# Fitting a nanobody to a DUF6471 domain

A surface rich in charged and polar side chains is already comfortable in water, so a binder must repay every hydrogen bond it disrupts while finding nonpolar patches worth burying. That is the problem posed by the target here, a small DUF6471 domain-containing protein from Bacillota. All structures and binding effects below are computed, not measured, and may be mistaken.

Target sequence: MNIKNEIKSYLAATGITMTELVERLNKDLPEDKKTSVQNLSNKLSRGSLRYDEAHQIAVAIGKRIEWVDNKKDDGQ

Starting nanobody: QVQLQESGGGLVQAGGSLRLSCAASGRGLFVATMGWYRQAPGKERELVATINFLGSTKYADSVRGRFTIARDNAKNTVYLQMNSLNPEDTAVYYCNAKQPLFGDSGAVDYWGQGTQVTVSS

Residues are numbered sequentially along each chain, not by an antibody scheme. Substitutions are always in the binder, whose three variable loops are CDR1, CDR2 and CDR3. The starting design, our initial running best, has no reliably modelled position on the target.

## The three loops

The first candidate is Phe53→Lys in CDR2, where the phenylalanine has no contacts we can trust. Should the binder carry it, its predicted affinity falls. The placement stays uncertain, so contacts cannot explain why.

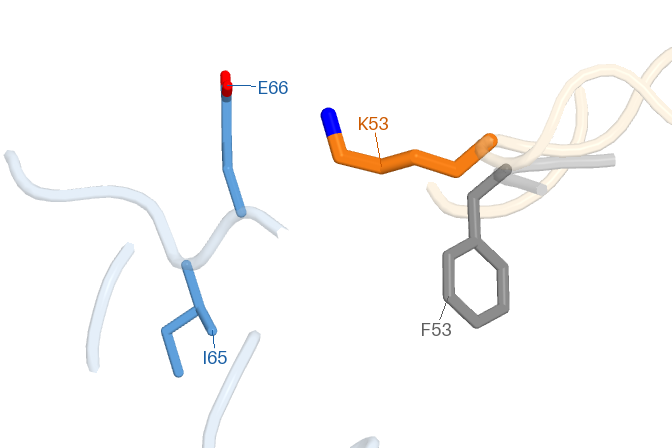
Phe53→Lys near target Ile65 and Glu66, with the old binder overlaid on the new pose; close-ups show old side chains in gray, new ones in orange and target residues in blue. Here and below, any dashes link polar atoms that lie close in one sampled model; the text goes by what most predictions agree on, which may be fewer bonds.

Phe30→Tyr + Phe102→Leu alters rings in CDR1 and CDR3, neither with established partners. I'd call the pair a predicted loser for binding. No dependable pose emerges, and the two effects cannot be separated.

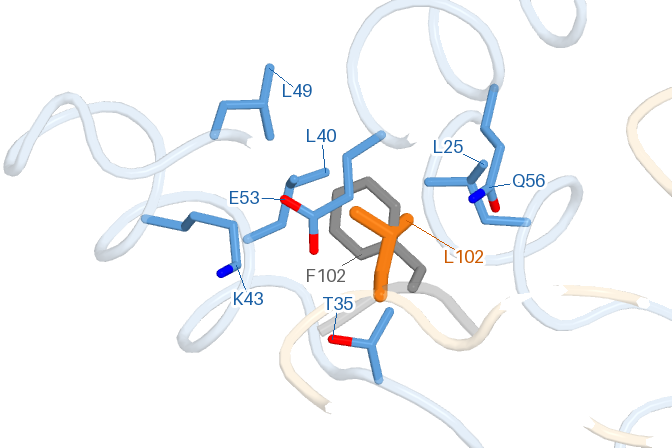
Phe102→Leu among target residues including Leu25, Leu40 and Leu49.

Asp104→Ser removes a CDR3 charge that likewise has no known partner. The computed verdict is an improved binder, and it becomes the running best. The complex now has a credible pose, with a backbone hydrogen bond between Ser104 and target Arg50. Perhaps a small neutral residue lets the loop settle where a carboxylate would be costly to bury.

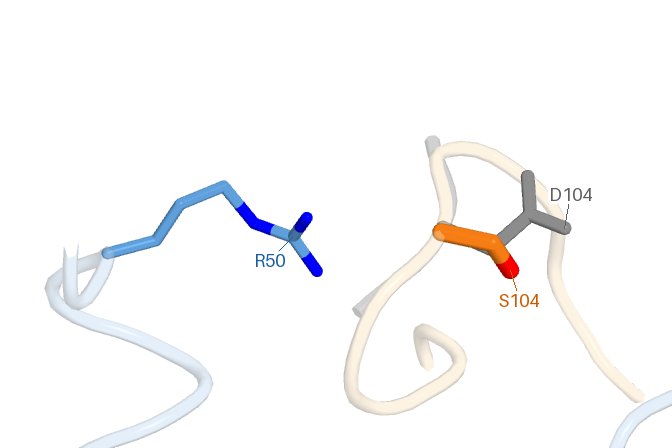
Asp104→Ser beside target Arg50.

## CDR1 and the target's helices

Gly28→Phe + Val31→Leu + Gln99→Val changes two CDR1 positions and one in CDR3. Gly28 grazes target Val59, Val31 rests against target His55 and Gln56, and Gln99 brushes that same Gln56. I flag this candidate as probably tighter, and it is carried forward. Phe28 covers target Gln56 and Val59, Leu31 extends its reach to target Asp52, and Val99 has no lasting contact. Binder Gly103 gains a backbone hydrogen bond to target Asn39, while binder Phe53 leaves target His55. Fuller coverage of the helix plausibly helps, though no single substitution can take the credit.

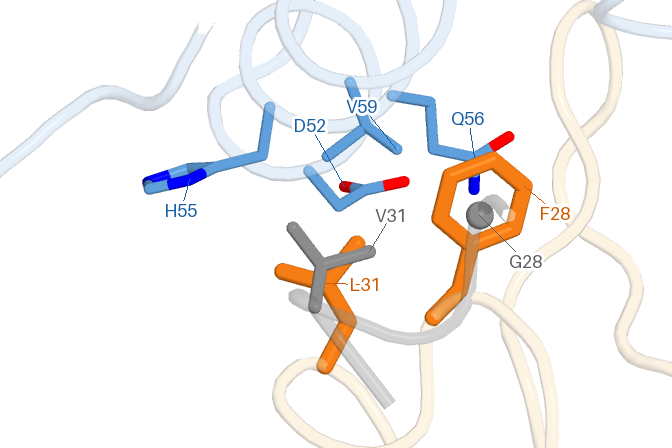
Gly28→Phe and Val31→Leu with target Asp52, His55, Gln56 and Val59.

Arg27→Glu reverses the charge of a CDR1 side chain that hydrogen-bonds to the backbone of target Arg24. Predicted affinity shows a steep decline from the running best, even though Glu27 forms a salt bridge with target Lys27. Arginine can donate hydrogen bonds to a backbone carbonyl and glutamate cannot; the new ion pair is apparently poor compensation.

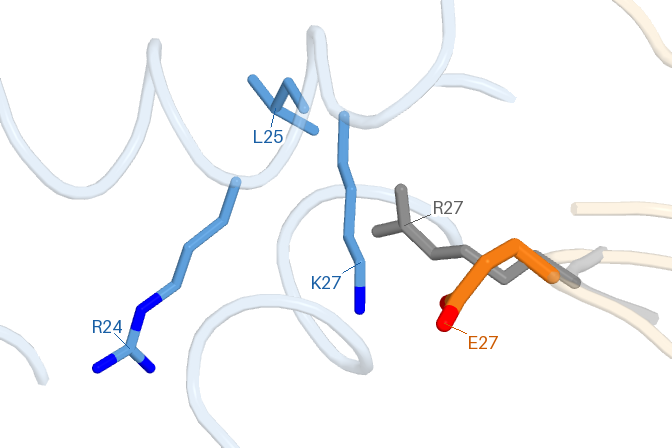
Arg27→Glu near target Arg24, Leu25 and Lys27.

## CDR3 between target Lys33 and Arg50

Next comes Leu101→Gln + Ser105→Asp. Leu101 lies against target Leu29 and Lys33, with its backbone bonded to target Arg50, which Ser105 only skims. With both substitutions, affinity is expected to rise, giving a new running best. Gln101 gives up target Leu29 but keeps the other contacts and adds a hydrogen bond to the Lys33 backbone. Asp105 forms a salt bridge with target Arg50, and binder Ala107 gains a backbone bond to target Lys33. Better polar pairing is the likely explanation.

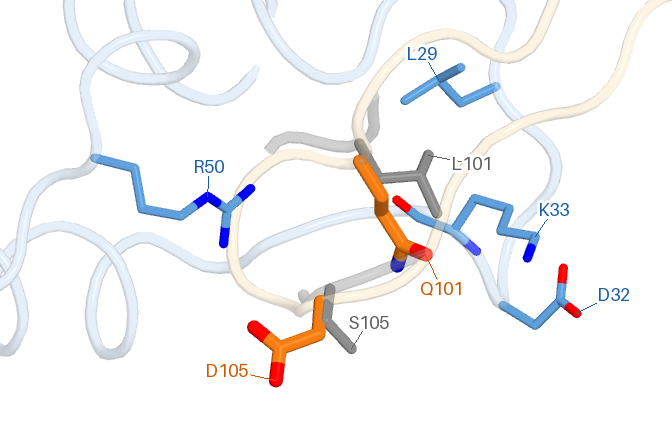
Leu101→Gln and Ser105→Asp with target Leu29, Asp32, Lys33 and Arg50.

Gln101→Leu + Ala107→Thr + Val108→Ile changes three residues touching target Lys33: Gln101 and Ala107 hydrogen-bond to it, while Val108 leans on it and on target Leu29. I'd call this neutral for predicted binding, so the running best stays. Both hydrogen bonds to Lys33 disappear, although Leu101 still packs there, and Ile108 shifts to target Pro30. Either those bonds are worth little or the added nonpolar bulk offsets their loss.

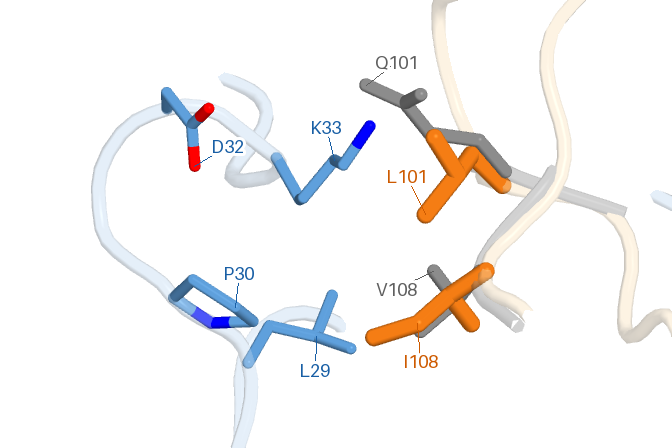
Gln101→Leu and Val108→Ile with target Leu29, Pro30, Asp32 and Lys33.

Phe102→Leu + Gly103→Glu + Ala107→Leu reaches the middle of CDR3. Phe102 nestles among target Leu25, Thr35, Leu40, Leu49, Glu53, Gln56 and Ile57. The Gly103 backbone bonds to target Asn39 and Glu53, and that of Ala107 to target Lys33. The modelled verdict is a severely impaired binder, with no trustworthy pose. Leucine may underfill the pocket, or glutamate may crowd and repel target Glu53; this candidate cannot tell us which substitution matters.

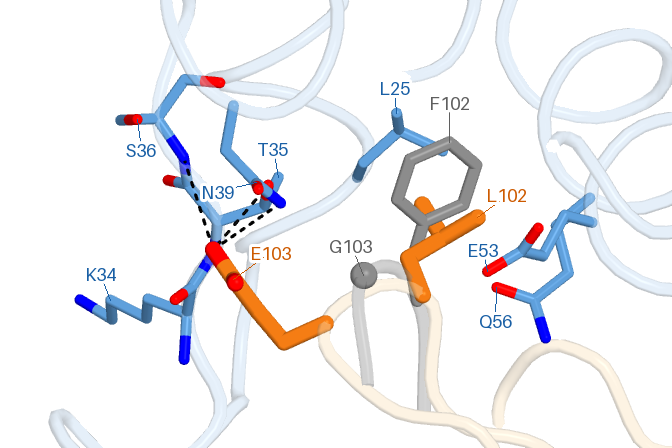
Phe102→Leu and Gly103→Glu near target Leu25, Thr35, Asn39, Glu53 and Gln56.

## The rim of the interface

Leu29→Ile + Phe53→Ser + Ala107→Thr touches all three loops. Binder Leu29 has no persistent contact, Phe53 now sits against target Tyr51, and Ala107 has its backbone bond to target Lys33. This one is probably tighter, by prediction, and becomes the running best. Neither Ile29 nor Ser53 holds a contact, and Thr107 keeps the bond. Elsewhere, binder Gln1 meets target Asp28 and binder Arg27 meets target Val59. The substituted residues' own contacts do not explain the gain, which may reflect a subtle repositioning.

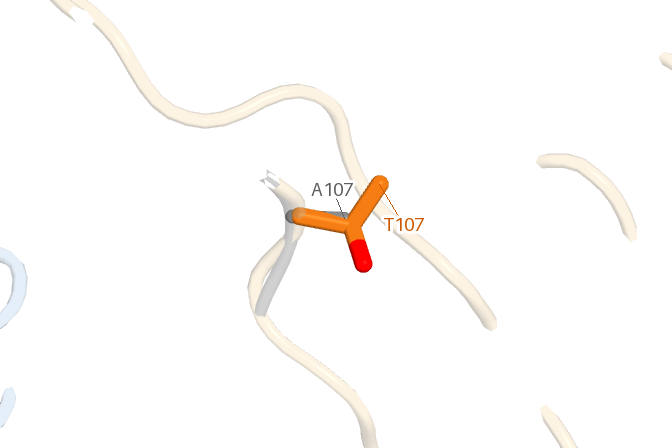
Ala107→Thr, with no target residue near enough to draw.

## The CDR1 patch and the CDR3 turn

Phe30→Gln + Leu31→Ala + Gly103→Asn replaces residues with distinct jobs. Phe30 covers target His55 and Val59, Leu31 covers target Asp52, His55 and Gln56, and Gly103 bonds to target Asn39 and Glu53. Computed affinity drops far below the running best, and the pose becomes unreliable. Lost nonpolar surface, a side chain intruding at position 103, or both could be responsible.

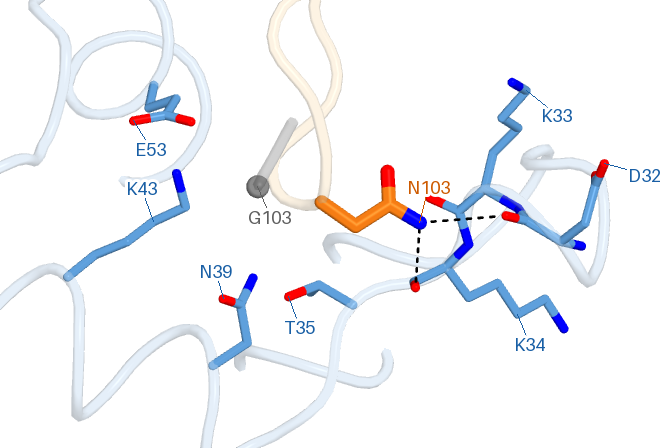
Gly103→Asn near target Thr35, Asn39, Lys43 and Glu53.

Phe28→Tyr + Phe30→Ser + Gly103→Ala changes both rings lying on target Val59, along with the same hydrogen-bonding glycine. Should the binder carry all three, its predicted affinity plunges. No convincing placement remains. Serine cannot cover what a ring did, and even a methyl group may strain a glycine turn, but neither idea is tested alone.

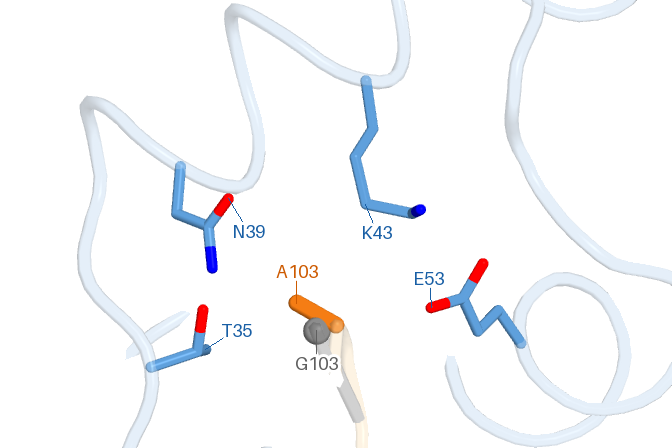
Gly103→Ala with target Thr35, Asn39, Lys43 and Glu53.

## Facing target Gln56 and Val59

Phe28→Gln alone replaces the ring lying across target Gln56 and Val59. I'd call it a heavy loser for predicted binding. The model no longer docks the binder with confidence, suggesting that a flexible polar amide is a poor partner for the valine.

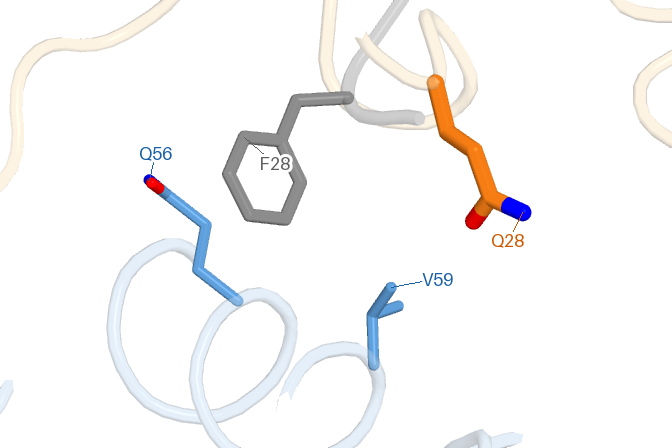
Phe28→Gln beside target Gln56 and Val59.

Phe28→His + Tyr110→Glu changes that ring together with a CDR3 tyrosine that only brushes target Leu29. The computed verdict is a greatly weakened binder, without a secure pose. Histidine's smaller, more polar ring may suit the patch badly, though the new charge could also contribute.

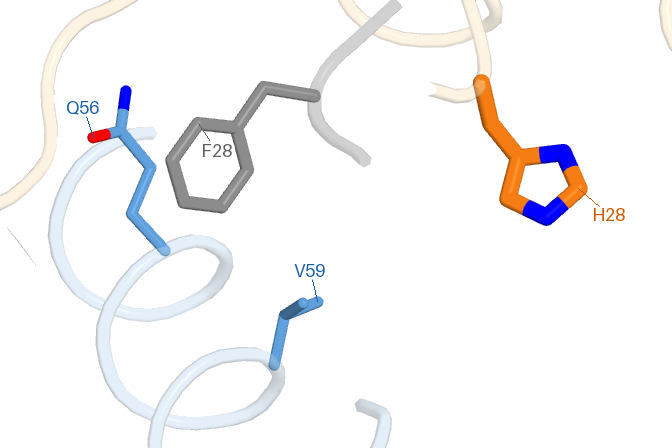
Phe28→His with target Gln56 and Val59, the variant overlaid on the earlier design's pose.

Phe28→Tyr, now by itself, adds a hydroxyl to the ring on target Gln56 and Val59. I flag it as probably indistinguishable from the running best, which is retained. Tyr28 preserves both contacts and adds a hydrogen bond to the target's Gln56 backbone, perhaps only repaying the water it gives up. This tolerance points toward Phe30→Ser, Gly103→Ala or their combination as the trouble in the earlier triple substitution.

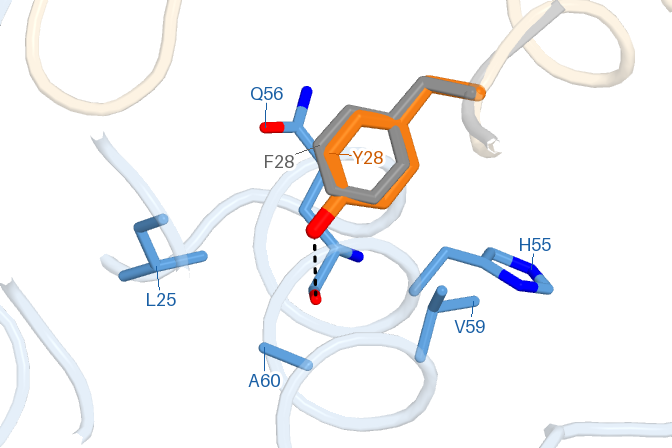
Phe28→Tyr with target Leu25, His55, Gln56, Val59 and Ala60.

## Around target Leu25

Phe102→Asn replaces the ring enclosed by target Leu25, Leu40, Leu49, Ile57 and their polar neighbours. Predicted affinity declines sharply, and no reliable pose survives. A small amide presumably leaves this oily pocket unfilled. Because the substitution stands alone, it directly supports Phe102 as an anchor.

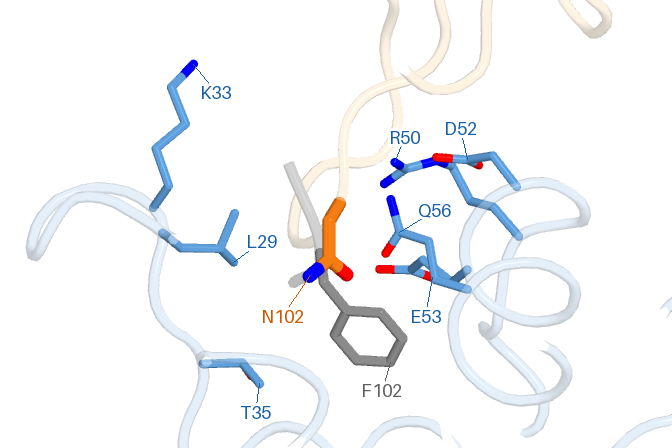
Phe102→Asn near target Thr35, Arg50, Glu53 and Gln56.

Arg27→Glu returns in the current background, where the arginine bonds to the backbones of target Arg24 and Leu25 and touches target Val59. Affinity is expected to fall a long way. Glu27 keeps only the Val59 contact. Binder Gln1 also loses target Asp28, Thr107 its bond to target Lys33, and Val108 its contact with target Leu29. The arginine's hydrogen bonds seem to steady the wider interface.

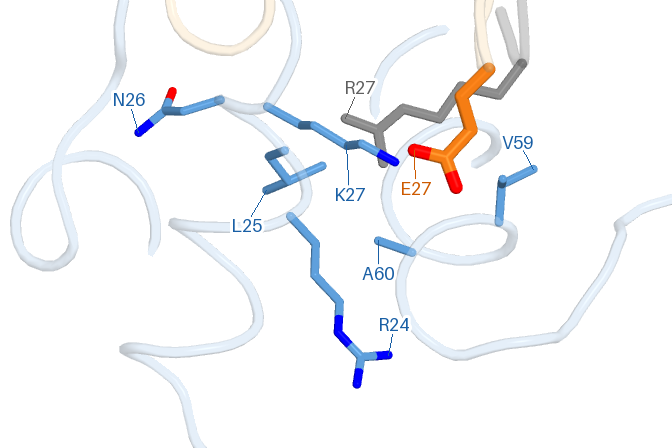
Arg27→Glu near target Arg24, Leu25, Lys27 and Val59.

## What the target wants

The best design overall carries Gly28→Phe + Leu29→Ile + Val31→Leu + Phe53→Ser + Gln99→Val + Leu101→Gln + Asp104→Ser + Ser105→Asp + Ala107→Thr. It has a confidently modelled interface and is predicted to bind far better than the start.

Its sequence is: QVQLQESGGGLVQAGGSLRLSCAASGRFIFLATMGWYRQAPGKERELVATINSLGSTKYADSVRGRFTIARDNAKNTVYLQMNSLNPEDTAVYYCNAKVPQFGSDGTVDYWGQGTQVTVSS

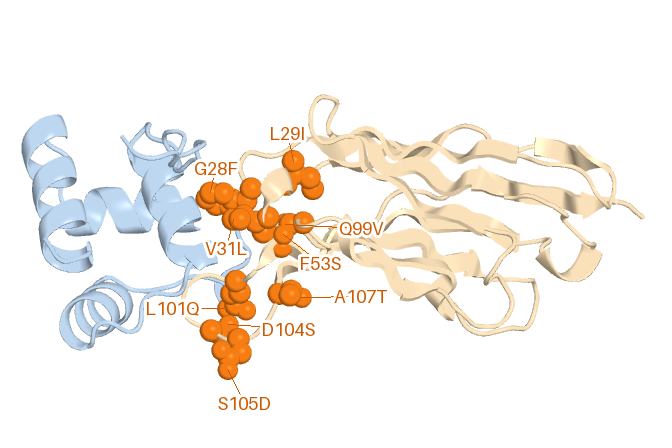
The final complex, with the target pale blue, the binder pale orange and side chains that differ from the start as orange spheres.

The predictions favor an interface carried by CDR1 and CDR3. The clearest preferences are phenylalanine at binder position 102 for the leucine-lined pocket, phenylalanine or tyrosine at 28 over target Gln56 and Val59, arginine at 27 to bond with the target's backbone, and serine rather than aspartate at 104. Grouped substitutions also support keeping nonpolar Phe30 and Leu31 against the helix, glycine at 103, and Asp105 opposite target Arg50. Positions 101, 107 and 108 appear more forgiving.

The predictions argue against a polar amide at 28 or 102, a negative charge at 27, and changes that strip CDR1's packing while adding a side chain at 103. An extra hydrogen bond or salt bridge does not by itself improve predicted binding, so weigh each against what it replaces.